Designing a minibinder against a HAD superfamily hydrolase

How does a binder cover a surface where charged, polar and nonpolar groups lie side by side? Burying nonpolar atoms is generally favorable, but a polar group that loses its water needs a new partner. Our site, on a HAD superfamily hydrolase from Eubacteriales, poses this problem across helices, strands and a loop.

Target sequence: MILIFDLFETLVEDLSLDFNRGLKPLWEEHYKDKCSFDEIKAYGEELFAHMQALHKQGFEFPFVKDELPMYAKKYGGDVVSMSIEDEALFLSRCNTVRVYDGLADMLDDFSNKQIPMYVLSNSGFRAGALQIMLNCHGIGKYFDKVWSSADFGRVKPCTDYFESAVGEILNKYPESTRDEILFVGDTYETDITGAHNAGLKAAWINRQNASDIYGFATYQVRDVTGIVNICFAT

Starting minibinder, 73 residues: GPKKRSPAQDRVYRALEGESDEVQEAIVVIVDILNNSEDDDSEENLLLEEILDSLFTEHYKLFSQLDAIDKAA

Predicted structure:
């Protein structure tokens, strides 16, 4: 068995999401003399709407690669440069998260059973920044690799994104088959639909007891730790 | 697999881990207060935002120290 996890609302609970907590220090350092904070905040909302439109077309809007240049184009100056570490700090300001209860112990048990584990995330932040966030919360060591749509350019449920990850996994584990891969996620339209269309088994974290309208979920659980019963059955 | 830390390394690691957990809890508390506040520009909220920025930086620094201990083990 090989596991691929979604990140946000699967591994970590979003306690708070506020892009402006990251935007304010960026504005203070680079744009304070070019525009008011209310102006750049309003522009950030326009860029968020732009990102949503791109997502509907199956494309990401990477924060460092594509969003940062838009602020420089709008207000002048050099495009802000961010290392992976700078981006991780920005992310930590925007996203206050907590690992789900019992998850770290479950991941440790799976690691001791030599179950390979991966993360496939839709995020505007690069995989290196997501890795640092997972490390800071004590679970990053369990994953062989973290993918982000910011690096890939396409988003779940686009098949190209899943196939890229599956291809890398099966190259590393050439004796394994696609049938041995379980995708674990909370969002039906991205995670479960995408996994199904890529020919993967899918465990849906169905917290709201919603209907599996298309029958795409191989398994349903109430919370992420419920997959222990699936892993023991195999 | 996990590396075996020496007893000295493990004692420091656990102390820094405890500090990291406390910083994270303080972040969660302040975020909750700010999210439920009706006056973003109050003197209290401006102070809490300054403290929060400092806590984000400290949390990342503690992680880097924990990582350095694990790499040395």
């Amino acid at each position: 068995m090989i596991l691929i996890f979604d990140l946000f609302e699967t591994l970590v609970e979003d306690l708070s999401l506020d892009f402006n907590r990251g935007l304010k220090p960026l504005w203070e350092e680079h744009y304070k003399d070019k525009c008011s904070f209310d102006e750049i905040k309003a522009y950030g909302e326009e860029l968020f709407a732009h990102m949503q439109a791109l997502h509907k077309q199956g494309f990401e809007f990477p924060f460092v690669k594509d969003e940062l240049p838009m602020y420089a184009k709008k207000y002048g100056g050099d495009v802000v440069s961010m290392s992976i570490e700078d981006e991780a700090l920005f992310l930590s300001r925007c996203n206050t998260v907590r690992v789900y209860d019992g998850l770290a112990d479950m991941l440790d048990d799976f690691s001791n059973k030599q179950i390979p584990m991966y993360v496939l995330s839709n995020s505007g932040f690069r995989a290196g920044a997501l890795q640092i966030m997972l490390n800071c919360h004590g679970i990053g060591k369990y994953f062989d690799k973290v993918w982000s749509s910011a690096d890939f350019g396409r988003v779940k449920p686009c098949t190209d994104y899943f196939e890229s990850a599956v291809g890398e996994i099966l190259n590393k584990y050439p004796e394994s088959t696609r049938d041995e891969i379980l995708f674990v996620g909370d969002t039906y339209e991205t995670d479960i639909t995408g996994a199904h269309n890529a020919g993967l088994k899918a465990a849906w974290i169905n917290r709201q007891n919603a209907s599996d309208i298309y029958g795409f979920a191989t398994y349903q659980v109430r919370d992420v730790t419920g997959i222990v019963n699936i892993c023991f059955a195999t | 697999g996990p590396k075996k830390r020496s007893p000295a390394q493990d004692r420091v690691y656990r102390a820094l881990e405890g500090e990291s957990d406390e910083v994270q809890e303080a972040i969660v508390v302040i975020v909750d207060i700010l999210n439920n506040s009706e006056d973003d520009d109050s003197e209290e909220n401006l102070l809490l935002e300054e403290i929060l920025d400092s806590l984000f930086t400290e949390h990342y620094k503690l992680f880097s120290q924990l990582d350095a201990i694990d790499k040395a083990a």

Every structure and binding outcome here is a computational prediction, and none comes from an experiment. Each mutant is compared with the parent sequence, meaning the best design up to that point. Mutations are always in the binder, and target residues are marked as such.

1. Q to F at position 24, in the binder's first helix, is predicted to strengthen binding. The glutamine hydrogen bonds to the backbone of target V97, whereas the phenylalanine rests against target T96 and H137. Elsewhere, binder D53 gains a backbone hydrogen bond with target R93, and binder V31 eases away from target T96. Covering surface with a ring seems to be worth more than the original polar contact. This mutant becomes the parent sequence.

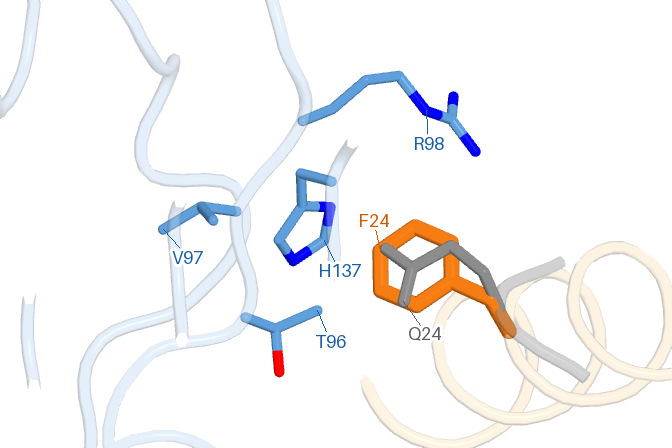
Q to F at position 24, with the old side chain in gray, the new one in orange, and target T96, V97, R98 and H137 in blue. In every panel, a dashed line is a polar contact in that particular model; the text follows the consensus of the predictions, so the two can differ.

2. V to L at position 31, also in the first helix, is predicted to weaken binding. Leucine presses against target S16, R21 and T96, which valine only grazes. However, binder V28 loses its contact with target L15, and binder N35 its hydrogen bond to target S16. The larger side chain may gain its contacts at its neighbors' expense, and V31 stays.

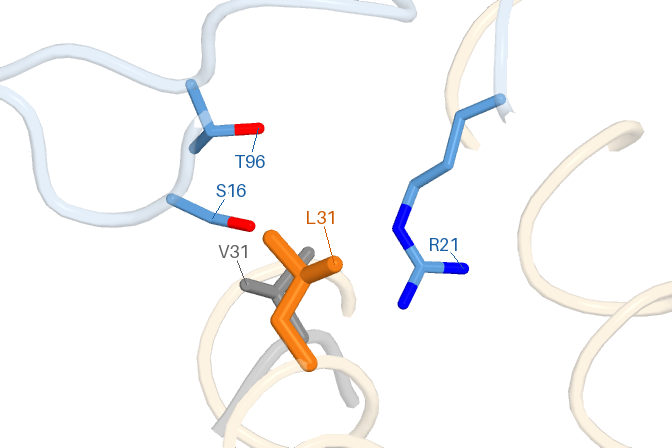
V to L at position 31, beside target S16, R21 and T96.

3. Together, V to E at position 31 and F to E at position 56 are predicted to destabilize the complex greatly. In the parent sequence, F56 on the second helix lies against target R21, S92 and R93. The mutant cannot be placed reliably on the target, so its contacts are unknown. Burying two carboxylates may cost more than the nearby arginines repay, but neither mutation can be blamed alone. Both are dropped.

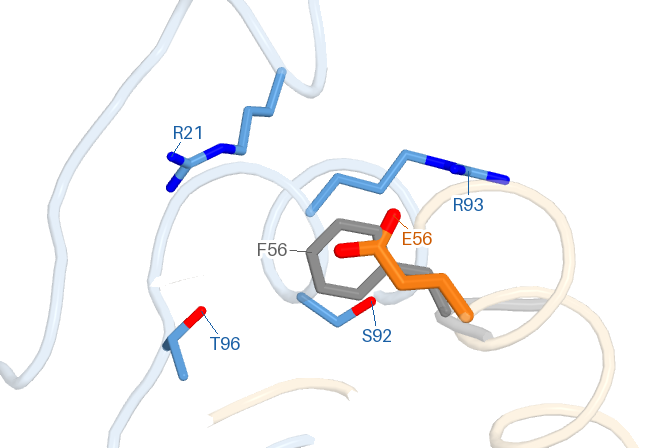
F to E at position 56, with the mutant overlaid on the parent's pose, near target R21, S92, R93 and T96.

4. V to N at position 28 is computed to be highly unfavorable. This first-helix valine makes a nonpolar contact with L15 on a target strand, and with asparagine no dependable binding arrangement emerges. An amide is probably a poor partner for leucine, which offers no side-chain hydrogen bonds. V28 is retained.

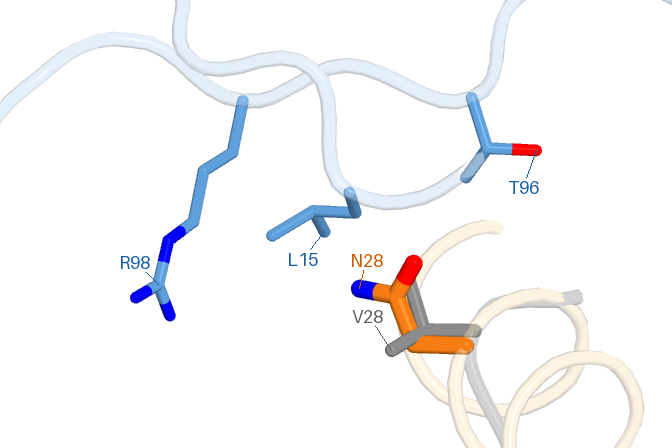
V to N at position 28, with target L15, T96 and R98.

5. Pairing N to D at position 36 with F to Y at position 63 is predicted to be neutral. Position 36, in the first helix, has no lasting target contact in either form. On the second helix, tyrosine keeps the phenylalanine's contacts with target N135 and C136 and adds target I132. The added contact brings no evident net gain, and neither mutation is kept.

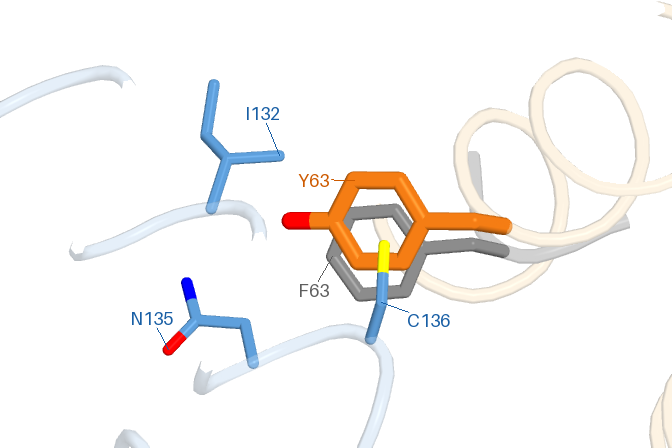
F to Y at position 63, next to target I132, N135 and C136.

6. F to T at position 56 is predicted to boost binding substantially. Threonine still sits against target S92 and R93 but no longer reaches target R21. Binder V31 now meets target L15 and T96, and binder N35 moves its hydrogen bond from target S16 to the backbone of target L15. The salt bridge from binder E25 to target R98 is lost, as is the backbone hydrogen bond between binder D53 and target R93. A small, uncharged residue here may let the first helix settle more closely. T56 is carried forward.

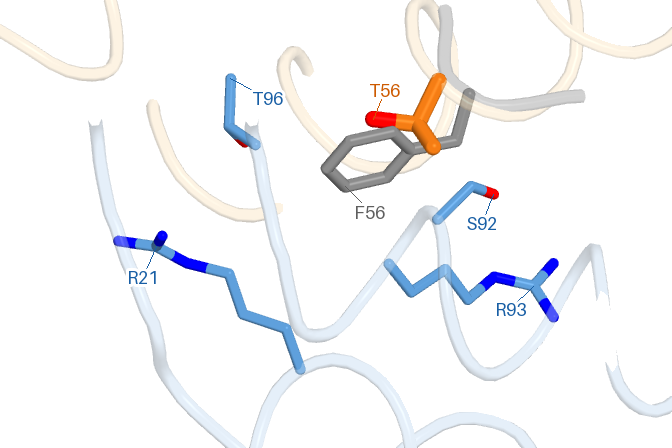
F to T at position 56, among target R21, S92, R93 and T96.

7. Next door, T to V at position 57 is predicted to be beneficial. Threonine hydrogen bonds to target R93, while valine only brushes target L89 and R93. The two side chains have nearly the same shape, so the gain may come from no longer having to strip water from a hydroxyl, although the contacts alone do not explain it. V57 joins the parent sequence.

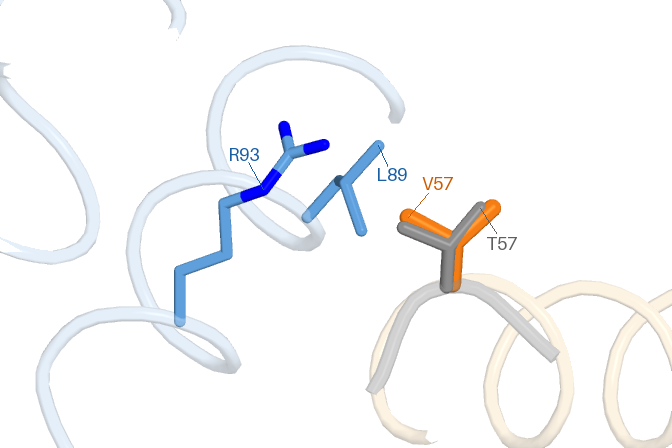
T to V at position 57, near target L89 and R93.

8. Y to L at position 60, in the second helix, is predicted to leave binding about the same. Tyrosine hydrogen bonds to the backbone of target E85 and covers target A88, L89 and I132. Leucine keeps only the contact with target L89, which suggests that the ring's wider reach adds little. The parent sequence keeps Y60.

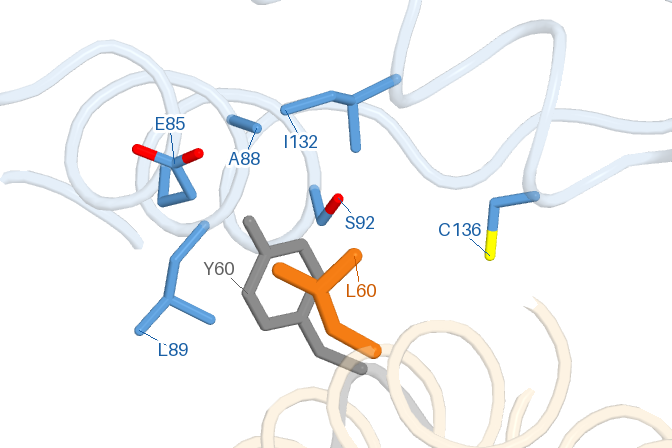
Y to L at position 60, with target E85, A88, L89, S92, I132 and C136.

9. S to Y at position 64 is computed to be neither favorable nor unfavorable. This second-helix serine has no consistent partner. Tyrosine skims target E85 and I132, but binder Y60 loses its contact with target I132, so one ring may simply be displacing another. S64 remains.

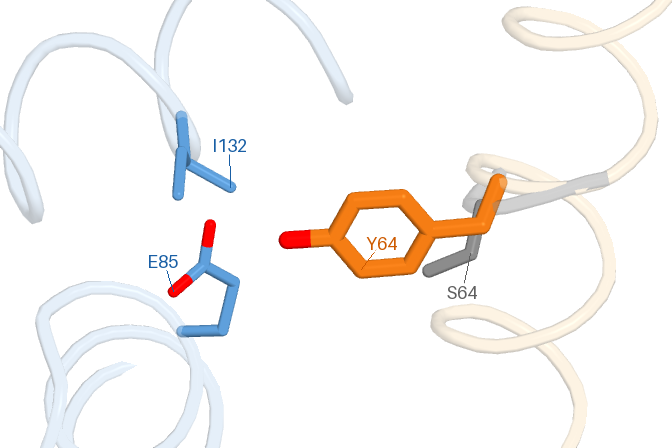
S to Y at position 64, beside target E85 and I132.

10. For Y to V at position 60, the predicted effect is neutral. Like leucine, valine retains only target L89 among the tyrosine's partners, and binder V31 also loses contact with target S16. Position 60 appears to tolerate a much smaller nonpolar residue. The mutation is not adopted.

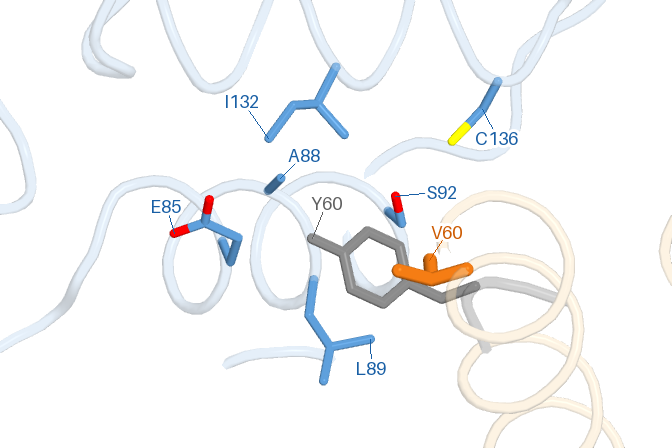
Y to V at position 60, shown with target E85, A88, L89 and I132.

11. R to A at position 11 is predicted to have little effect on binding. Neither residue makes a persistent target contact from this part of the first helix, which is probably why removing a long, charged side chain matters so little. The parent sequence is unchanged.

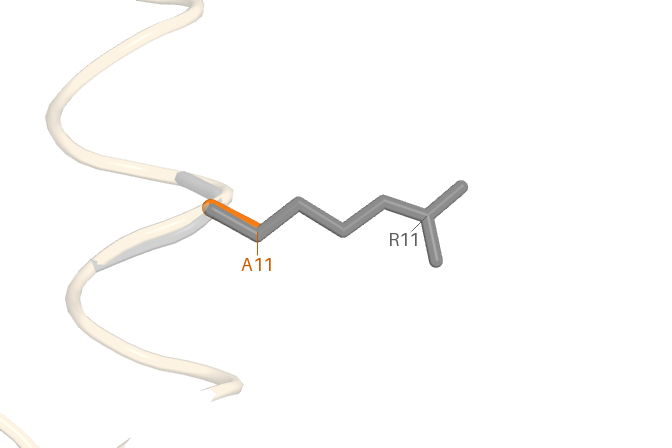
R to A at position 11, with no target residue near enough to be drawn.

12. D to N at position 53, in the second helix, is predicted to diminish binding. Aspartate forms a salt bridge with target R93, and asparagine replaces it with a hydrogen bond. Because size and partner are preserved, the loss most likely reflects the missing negative charge. D53 stays.

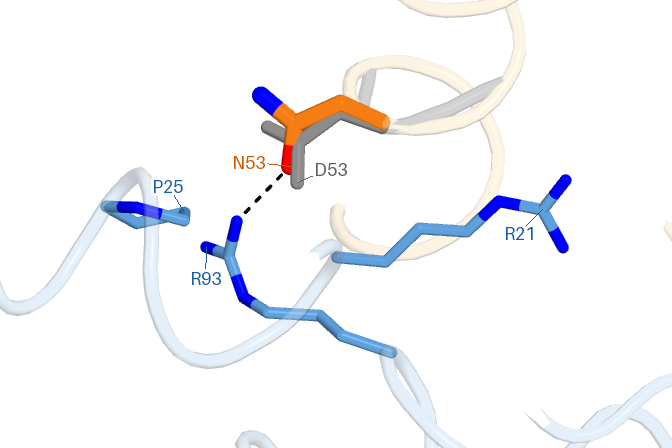
D to N at position 53, near target R21, P25 and R93.

13. L to D at position 52 is predicted to be strongly deleterious. This second-helix leucine lies against target R21, which aspartate hardly reaches. Binder E49 also loses its salt bridge to target R21, though it no longer sits near the like charge of target D18. Arginine has a nonpolar stem as well as a charged tip, and covering it may matter more here than offering an opposite charge. L52 is kept.

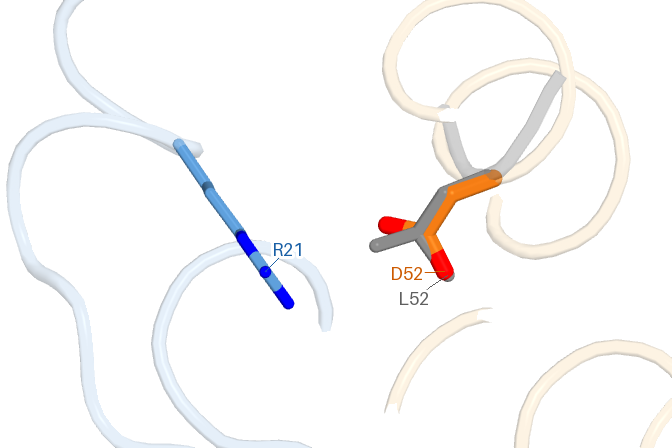
L to D at position 52, beside target R21.

14. N to D at position 35, in the first helix, is predicted to leave the complex about as stable as before. The hydrogen bond to the backbone of target L15 gives way to one with target S16 and a salt bridge with target R21. Packing shifts around binder F24 and V31, and binder E49 loses its own bridge to that arginine. One ion pair apparently substitutes for another, and N35 remains.

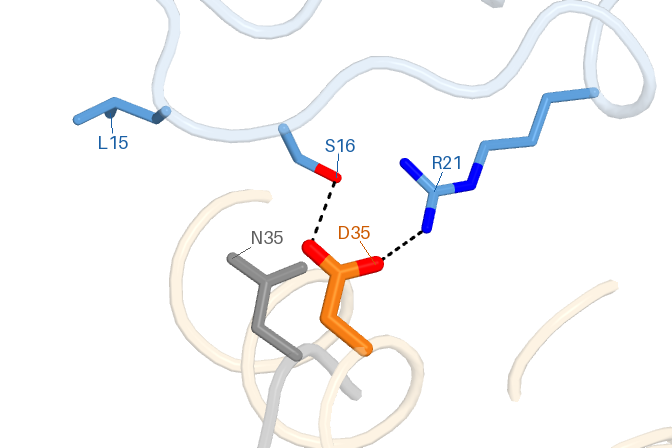
N to D at position 35, with target L15, S16 and R21.

15. The combination of F to Y at position 63 and L to R at position 66 is predicted to stabilize the complex. Tyrosine preserves the ring contacts with target I132, N135 and C136 and adds a hydrogen bond to target N135. Farther along the second helix, arginine lightly touches target C136, where leucine had no regular contact, and binder Y60 now reaches that cysteine too. The hydrogen bond is a plausible contributor, but Y63 was part of a neutral pair in mutant 5, and neither mutation is tested alone. Both enter the parent sequence.

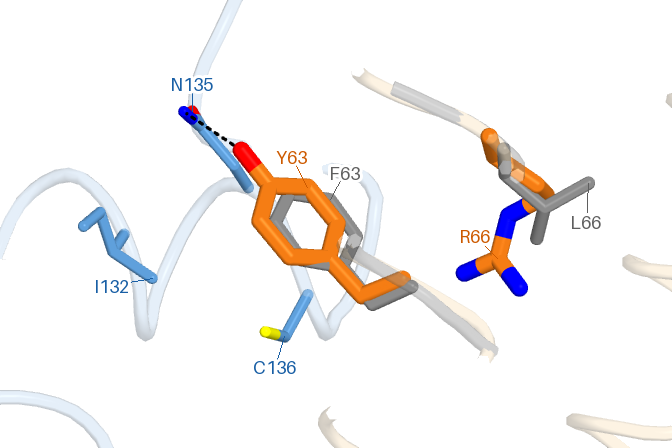
F to Y at position 63 and L to R at position 66, near target I132, N135 and C136.

16. L to K at position 52 is computed to be unfavorable. Lysine maintains packing against target R21 and hydrogen bonds to target T96, but it puts a positive charge beside that arginine. Binder E25 and V28 gain contacts with target R98, while binder Y60 loses target I132 and C136. Repulsion and lost packing may outweigh the gains. L52 stays, having fared better than either charged replacement.

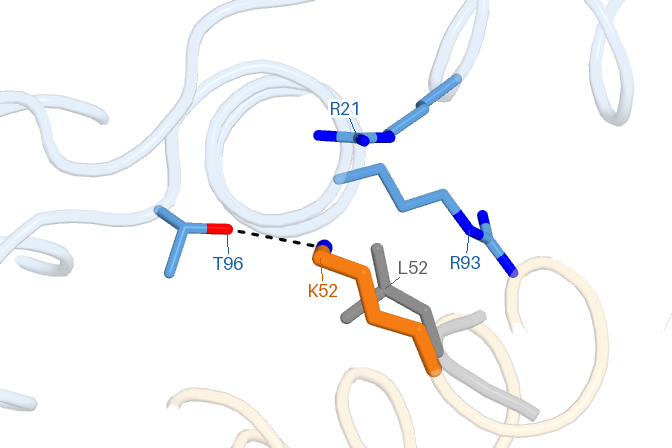
L to K at position 52, among target R21, R93 and T96.

17. F to Y at position 24, made with Y to F at position 60, is predicted to be neutral. Binder Y24 keeps the contact with target H137, leans on target V97 and hydrogen bonds to its backbone. Binder F60 retains most of the tyrosine's packing but loses the hydrogen bond to the backbone of target E85. The effects may cancel, or both may be small. Neither mutation is carried forward.

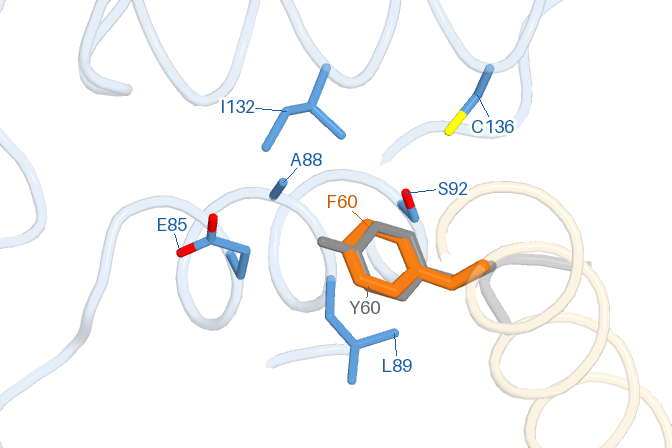
Y to F at position 60, with target E85, A88, L89, I132 and C136.

18. Y to V at position 60, now in a parent sequence containing Y63 and R66, is predicted to leave binding essentially unchanged. Valine gives up the tyrosine's hydrogen bond and broad packing, making only glancing contact with target L89, S92 and C136. Binder V57 and H59 pick up contacts with target L89 and C136 respectively, which may compensate. Y60 is retained.

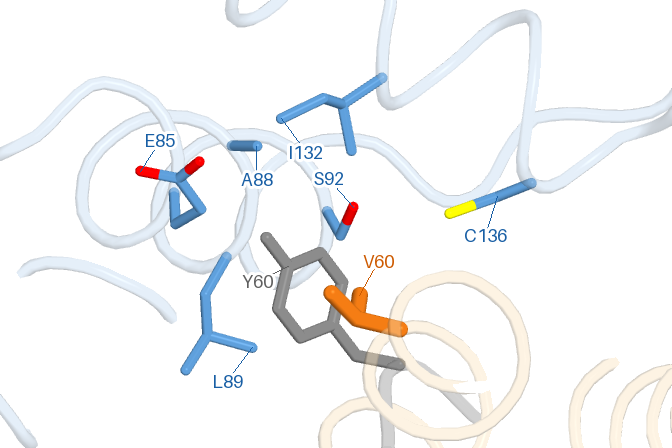
Y to V at position 60, beside target E85, A88, L89, S92, I132 and C136.

The best design overall is mutant 15, which is predicted to bind far more strongly than the starting sequence. It carries Q to F at position 24, F to T at position 56, T to V at position 57, F to Y at position 63 and L to R at position 66.

Final sequence: GPKKRSPAQDRVYRALEGESDEVFEAIVVIVDILNNSEDDDSEENLLLEEILDSLTVEHYKLYSQRDAIDKAA

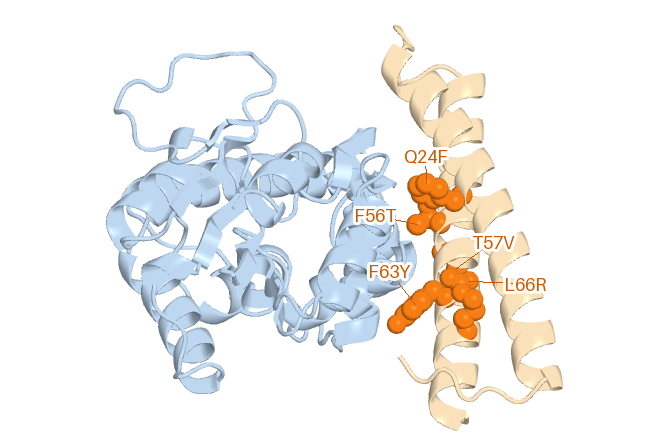
The final complex, with the target in pale blue, the binder in pale orange, and side chains that differ from the start as orange spheres.

What does this target want from a binder? On the first helix, the predictions favor an aromatic ring at position 24 against target H137, and compact nonpolar valines at positions 28 and 31 against target L15. Position 35 accepts either N or D as a hydrogen-bonding partner.

On the second helix, they favor treating the target's two arginines differently: a leucine at position 52 covers target R21, while a negative charge at position 53 pairs with target R93. Position 56 does best with a small, uncharged threonine, and position 57 with valine. Y63, facing target I132, N135 and C136, is favored in combination with R66. Position 60 accepts Y, L or V despite their very different reach, so extensive contact need not mean that a residue is essential.

The predictions argue against a polar amide at position 28, extra bulk at position 31 or 56, glutamates at both of those positions together, either charge at position 52, and loss of the charge at position 53.